Client: The target is the putative HTH-type transcriptional regulator YvdT from Vibrio.

Target sequence: MPWKPQHTLDTREKILSSAAKLFTHRGYDGVGIDEIMSDVGLTRGVFYMYFSSKSDLYCDALLKAAQHSRNQLLLHCKGDDGLLEQVEQYLSVEHREGKHAYCPLAYLVTDIAHQDEKVRDTYTQIFQKFVMQIQNQGNGAVNHRKAIQSAIMMIGGLAVSRALNDDELAKEVLVSCQKQLDTKDDLVEYRE

Starting minibinder: DEGLTEDQRDYRKNQEFAEFFRKNPAENAGLPEYQAKKQELYDYFPDLTEEERQMMLDFFHAQ

In silico complex, binder last:
């Protein structure tokens, strides 16, 4: 079969989707190029047709995992409840379990600190977008400082809940963070 | 090559193959240097399947 540009895009996307899931759950050092390529039915040599390094793949995987996870969490939102409903979905047992959504901001926060500048730049961009999304959903009622605080509560709550081996305590952490963000001193302030 | 990781070396080698086959299309397959470079590619990535070998050559020629 002759190679075509559309085959390049399709294959690259398959590799990227596999990498997004595997890296997000296992960290950079926990997954090899061989394993990612095997997951999509290809051998290691084919990787270099699409990516120049494991680190470059990791950056793209972070972006993919973030977009994928946002899309999965939004499937359960009703629209008009906006920010609070998104907070509830983000800080959910389902998100802690990571079958469908696995936001890299929470899943990889400690792993990223050990990576090169390119990877840290990518994480920073994802974090900035996350903060801006919180601000935008607040319709001007959530200032930048409060949006950062809310993002930290969401990311930190999920990350800590995942580290705990006590399921009841992990649920308590998730609920506690939700309740703190449900108050008017930490979330959308009433404008009227 | 002591300062290069395995994937950095593999990427550079892939670029060398890509450059060669970009200049040497499939019509050149009768040339000894084409066959030698093709064998070098196969030896460098020995786990490639036959389908993947053809896929990589097609990709390089289309560059």
């Amino acid at each position: 079969m002759p190679w075509k540009p559309q085959h390049t895009l399709d294959t690259r996307e398959k590799i990227l989707s596999s990498a997004a899931k595997l890296f997000t759950h296992r960290g950079y050092d926990g997954v090899g190029i061989d394993e990612i390529m095997s997951d999509v039915g290809l051998t290691r040599g084919v990787f270099y047709m699409y990516f120049s390094s494991k680190s470059d793949l990791y950056c793209d995987a972070l972006l993919k995992a973030a977009q994928h996870s946002r899309n999965q969490l939004l499937l359960h939102c009703k629209g008009d409840d906006g920010l609070l409903e998104q907070v509830e979905q983000y800080l959910s047992v389902e998100h802690r379990e990571g079958k469908h959504a696995y936001c890299p901001l929470a899943y990889l926060v400690t792993d990223i600190a050990h990576q090169d500048e390119k990877v840290r730049d990518t994480y920073t961009q994802i974090f900035q977008k996350f903060v801006m999304q919180i601000q935008n959903q607040g319709n001007g009622a959530v200032n930048h400082r409060k949006a950062i605080q809310s993002a930290i509560m969401m990311i930190g709550g999920l990350a800590v809940s995942r580290a705990l081996n006590d399921d009841e305590l992990a649920k308590e952490v998730l609920v506690s963070c939700q309740k703190q963000l449900d108050t008017k001193d930490d979330l959308v302030e009433y404008r009227e | 090559d002591e300062g290069l990781t395995e994937d950095q070396r593999d990427y550079r080698k892939n670029q060398e193959f890509a450059e060669f086959f970009r200049k040497n299309p499939a019509e050149n397959a009768g040339l000894p240097e084409y066959q030698a470079k093709k064998q070098e590619l196969y030896d460098y990535f020995p786990d490639l399947t036959e389908e993947e070998r053809q896929m990589m050559l097609d990709f390089f020629h289309a560059q």

Consultant: All structures and outcomes here are predicted by a structural model, so they are plausible but unverified by measurement.

Client: The first variant is D7->Y, Y11->I and F59->V. Binder D7 touches target S53 and hydrogen-bonds to the K54 backbone. Y11 lies against target Y48, F51 and S52, and F59 against W3, T8 and M49.

Consultant: The result is a large predicted loss. The model cannot place the binder reliably, so the new contacts are unknown. Shrinking two aromatics while enlarging an aspartate may spoil the fit, but no single edit can be blamed.

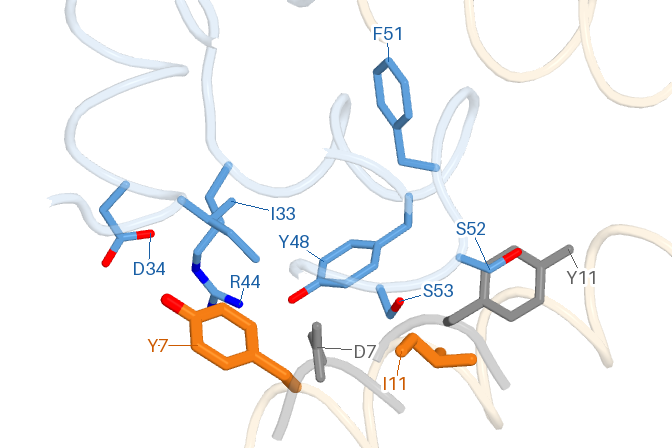
D7->Y and Y11->I near target Y48, F51, S52 and S53, with old side chains gray, new ones orange and target residues blue. Dashes in these pictures mark polar contacts in a single prediction; the discussion ignores those that don't recur across predictions.

Client: What about Y11->M, F45->W and E52->K? Besides Y11, this changes the binder's loop residue F45, which rests on target G45 and Y48, and its E52, which hydrogen-bonds to target T43 and touches V46.

Consultant: This variant is far less likely to bind, by the model, and no dependable pose emerges. Lysine cannot accept hydrogen bonds as glutamate does, which is one possible cause among the three edits.

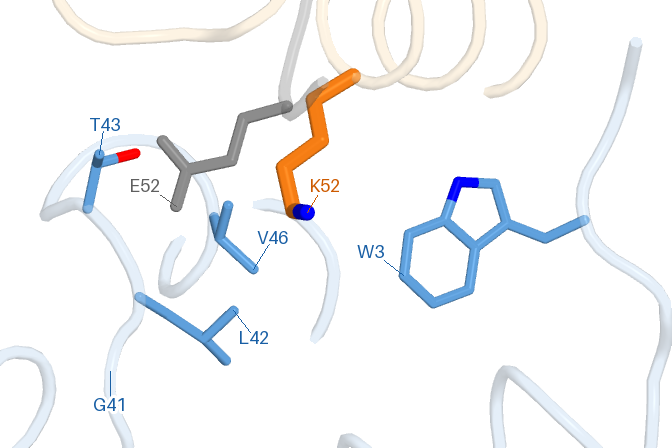
E52->K beside target T43 and V46.

Client: And E6->Y, L48->N and T49->L? Binder E6 forms a salt bridge with target R44. In the binder's loop, L48 touches target G45, while T49 has no stable partner.

Consultant: The modelled interface deteriorates, leaving the binder's placement uncertain. Losing a charge pair and making a greasy contact polar could both contribute.

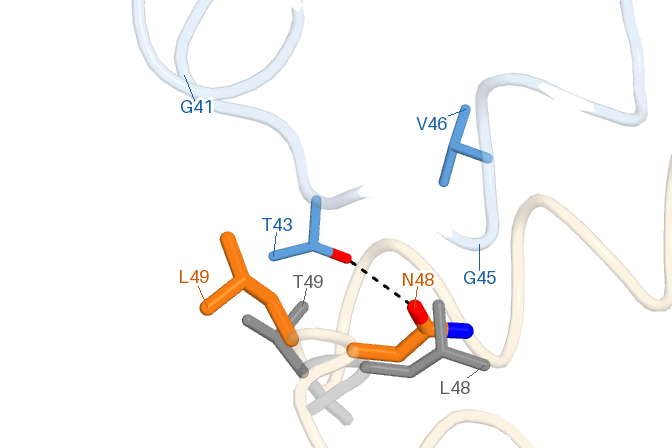
L48->N and T49->L near target T43, G45 and V46.

Client: Next come D1->E, D10->S and N14->F. Binder D1 has no lasting contact. In helix 1, D10 pairs with target R44, and both D10 and N14 touch target Y48.

Consultant: Here there is a large predicted gain, and this variant becomes the baseline. E1 stays free, S10 keeps target Y48 but loses the salt bridge, and F14 reaches both Y48 and M49. A phenyl ring suits those aromatic and nonpolar neighbors, making F14 a plausible source, though the edits are not separated.

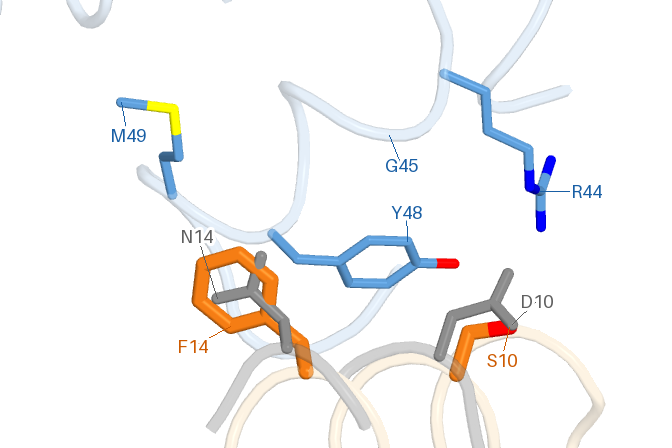
N14->F and D10->S with target R44, G45, Y48 and M49.

Client: What does S10->E do alone? The binder's serine touches only target Y48.

Consultant: It is computed to be favorable, so E10 joins E1 and F14 in the baseline. The glutamate restores the salt bridge to target R44 and hydrogen-bonds to Y48 while still lying against it. Binder D7 also gains contact with that tyrosine. The longer, charged side chain probably helps by serving two partners at once.

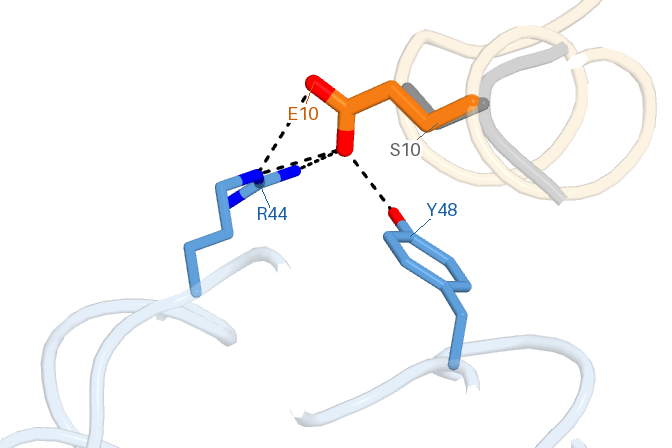
S10->E beside target R44 and Y48.

Client: How about D58->E, in binder helix 3, where the aspartate leans on target W3?

Consultant: The prediction is essentially unchanged, and the baseline keeps D58. E58 hydrogen-bonds to the backbone of target W3, and binder M55 picks up target V46. A hydrogen bond near the target's chain end may be worth little more than one to water.

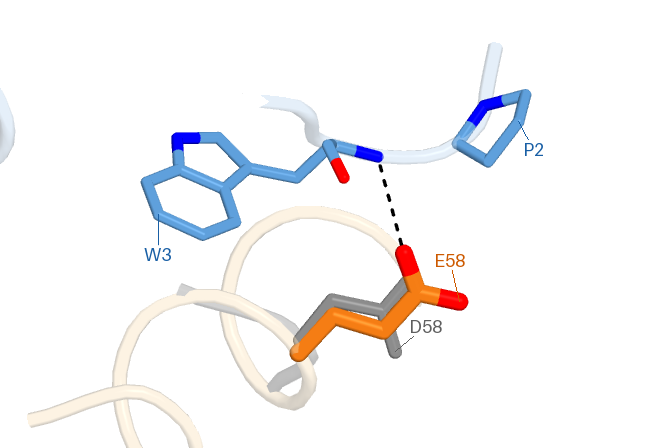
D58->E near target P2 and W3.

Client: And D58->G, which removes that side chain from target W3 altogether?

Consultant: Again the model sees no real difference, so the baseline stands. G58 only grazes the tryptophan. With both a longer side chain and none tolerated, this position seems to contribute little.

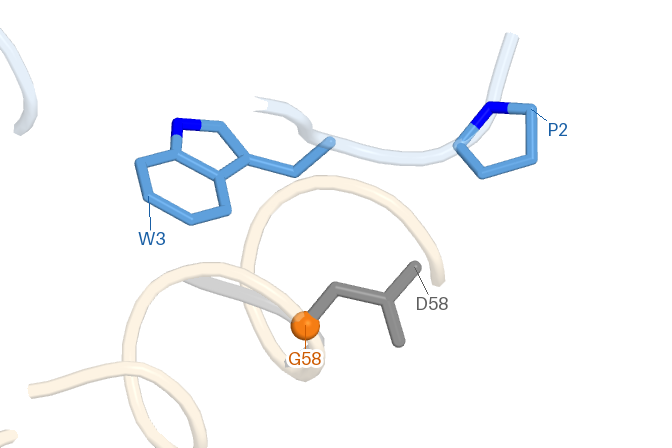
D58->G near target P2 and W3.

Client: Consider D7->N, M56->L and D58->M. Baseline D7 touches target I33 and Y48 and hydrogen-bonds to the K54 backbone. Binder M56 contacts target M49, and D58 contacts W3.

Consultant: Together they are computed to be unfavorable. N7 hydrogen-bonds to target Y48 but gives up I33 and K54, L56 retains M49, and M58 finds no steady partner. Since position 58 tolerates other changes, the lost D7 contacts are a reasonable suspect, though not an isolated one.

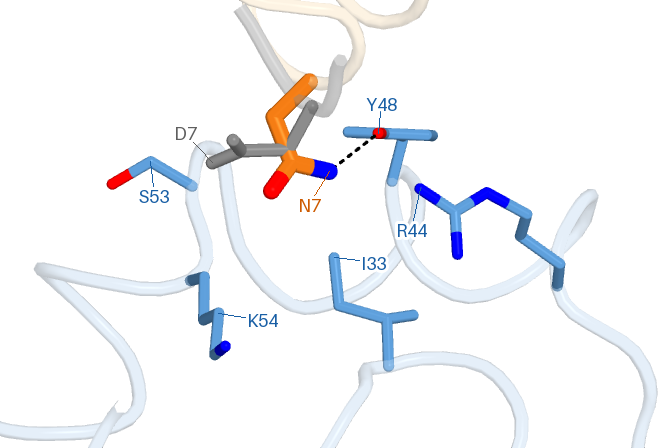
D7->N among target I33, Y48, S53 and K54.

Client: What of D7->F, E10->S and F45->A? All three binder residues touch target Y48, with D7 also reaching I33 and K54, E10 pairing with R44, and F45 covering G45.

Consultant: The modelled interface deteriorates sharply, and no trustworthy pose remains. Serine is already predicted to be poorer than glutamate at position 10. Adding bulk at 7 and removing the ring at 45 may further disrupt the pocket around target Y48.

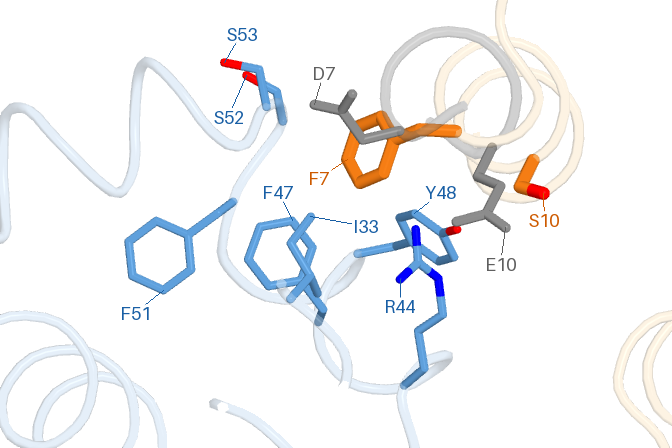
D7->F and E10->S near target I33, R44 and Y48.

Client: Another variant combines E6->H, L48->K and E51->D. Binder E6 pairs with target R44, L48 rests on G45, and E51 has no regular contact.

Consultant: By the model, binding becomes much less likely. H6 merely brushes target R44, K48 brushes T43, and D51 brushes M1, while binder M56 loses target M49. The likely cost is trading a salt bridge and nonpolar packing for glancing contacts.

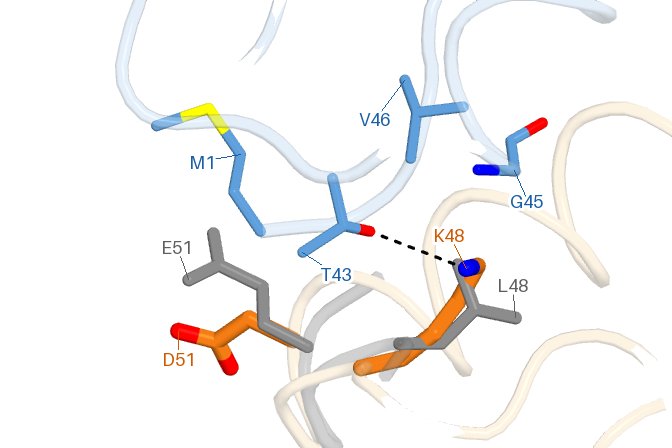
L48->K and E51->D near target M1, T43, G45 and V46.

Client: And M55->Y? This binder methionine in helix 3 sits against target W3 and M49.

Consultant: The computed outcome is about level, and M55 stays. Y55 touches both target residues only lightly. The contacts don't explain why looser packing costs so little.

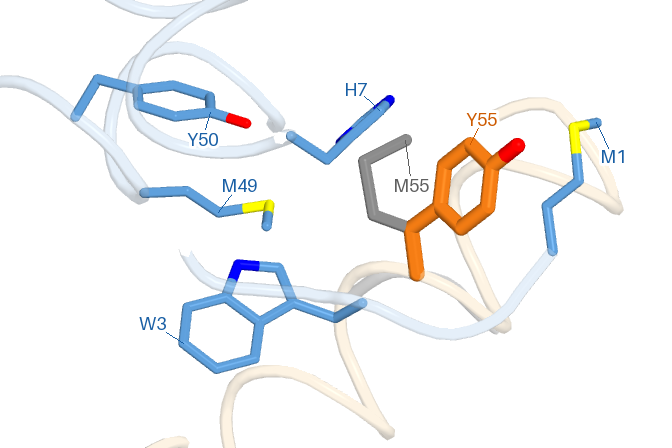
M55->Y near target W3, H7, M49 and Y50.

Client: What happens with D7->Q, E51->Y and E52->I? Binder D7 engages target I33, Y48 and K54, and E51 is free. E52 touches target V46 and hydrogen-bonds to T43, including its backbone.

Consultant: A large loss is predicted, with no reliable placement of the binder. Isoleucine cannot make the hydrogen bonds of E52, and glutamine changes both length and charge at 7. Either could matter, as could the new tyrosine.

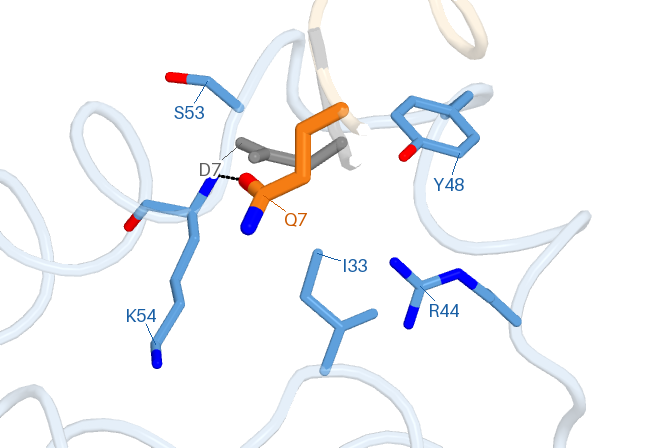
D7->Q among target I33, Y48, S53 and K54.

Client: What about F45->R alone, replacing the binder ring that lies on target G45 and Y48?

Consultant: That is computed to be strongly unfavorable. R45 keeps target G45 but loses Y48 and brings its positive charge close to R44. Elsewhere, binder D7 loses I33 and gains a hydrogen bond to Y48, D47 bonds to the G45 backbone, and M56 reaches V46. Charge repulsion and lost aromatic packing probably outweigh those additions.

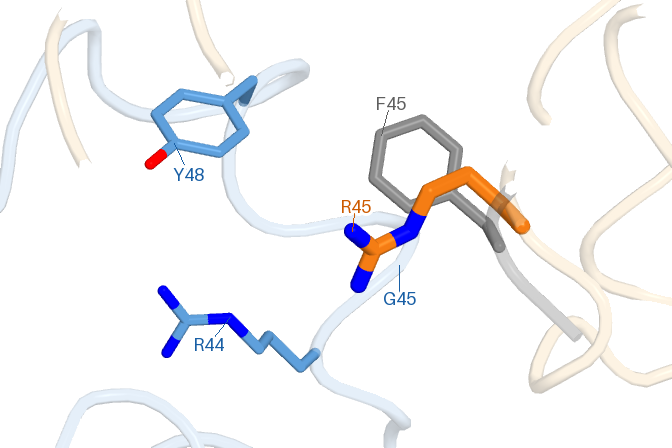
F45->R beside target R44, G45 and Y48.

Client: Now take F14->M, E51->P and E52->A. Binder F14 contacts target Y48 and M49, E51 has no fixed partner, and E52 holds T43 and V46.

Consultant: The predicted loss is large. M14 keeps both partners and P51 remains free, but A52 loses target T43 and scarcely reaches V46. Binder E10 also loses its salt bridge and hydrogen bond, and D7 leaves target I33. New contacts from binder D7, Y11 and M55 don't compensate. Losing polar anchors on two helices may explain it, though proline could also disturb helix 3.

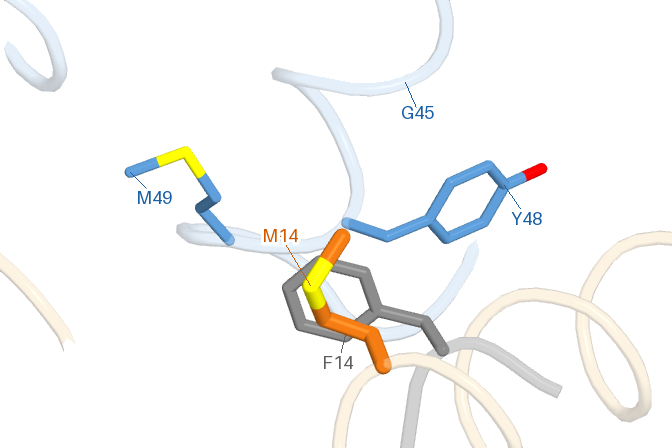
F14->M near target G45, Y48 and M49.

Client: And F14->Y, adding a hydroxyl to the binder ring that meets target Y48 and M49?

Consultant: The modelled interface neither improves nor deteriorates appreciably, so F14 stays. Y14 keeps both contacts, and binder M55 adds target V46. The shared ring appears to do the work.

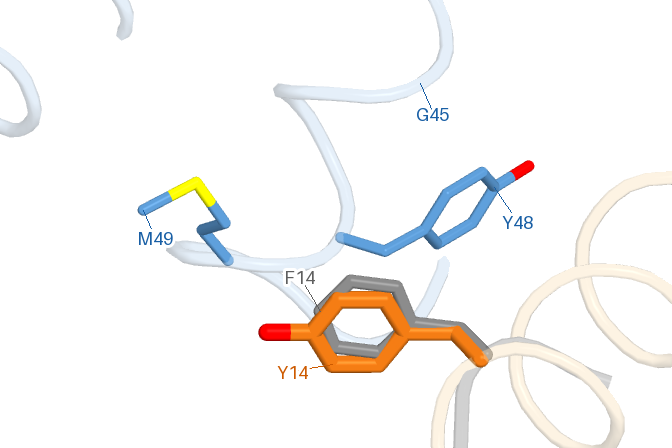
F14->Y near target G45, Y48 and M49.

Client: Which design comes out best overall?

Consultant: The baseline carrying D1->E, D10->E and N14->F. It is a large predicted gain over the start, and the model is confident in its interface.

Final sequence: EEGLTEDQREYRKFQEFAEFFRKNPAENAGLPEYQAKKQELYDYFPDLTEEERQMMLDFFHAQ

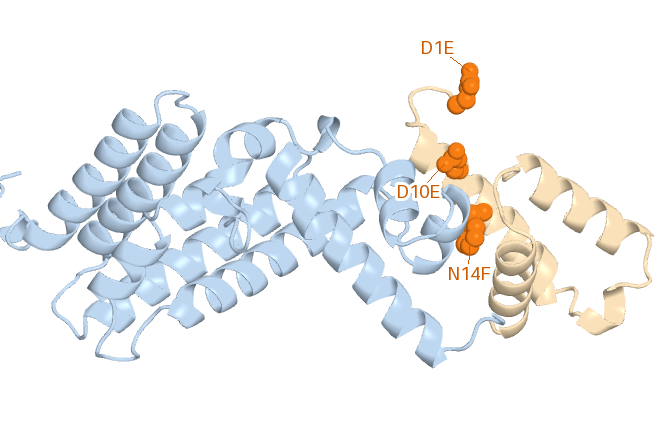
The whole final complex, with the target pale blue, the binder pale orange and side chains that differ from the start as orange spheres.

Client: So what does this target want from a binder?

Consultant: The predictions favor surrounding target Y48 with aromatics and offering acids to R44. Binder Y11, F14 and F45 supply the rings, and tyrosine serves about as well at 14. E6 and E10 pair with target R44, with glutamate clearly preferred over serine at 10.

They also favor keeping binder D7 by the target's K54 backbone, E52 on T43, and a nonpolar L48 on G45, although these were only changed alongside other residues. Binder M55, M56 and F59 provide nonpolar cover across target W3 and M49. Position 55 accepts tyrosine, and 58 accepts glutamate or glycine.

The model argues against placing positive charge near target R44, especially at binder position 45, and against combinations that strip away the aromatic packing or the acidic anchors.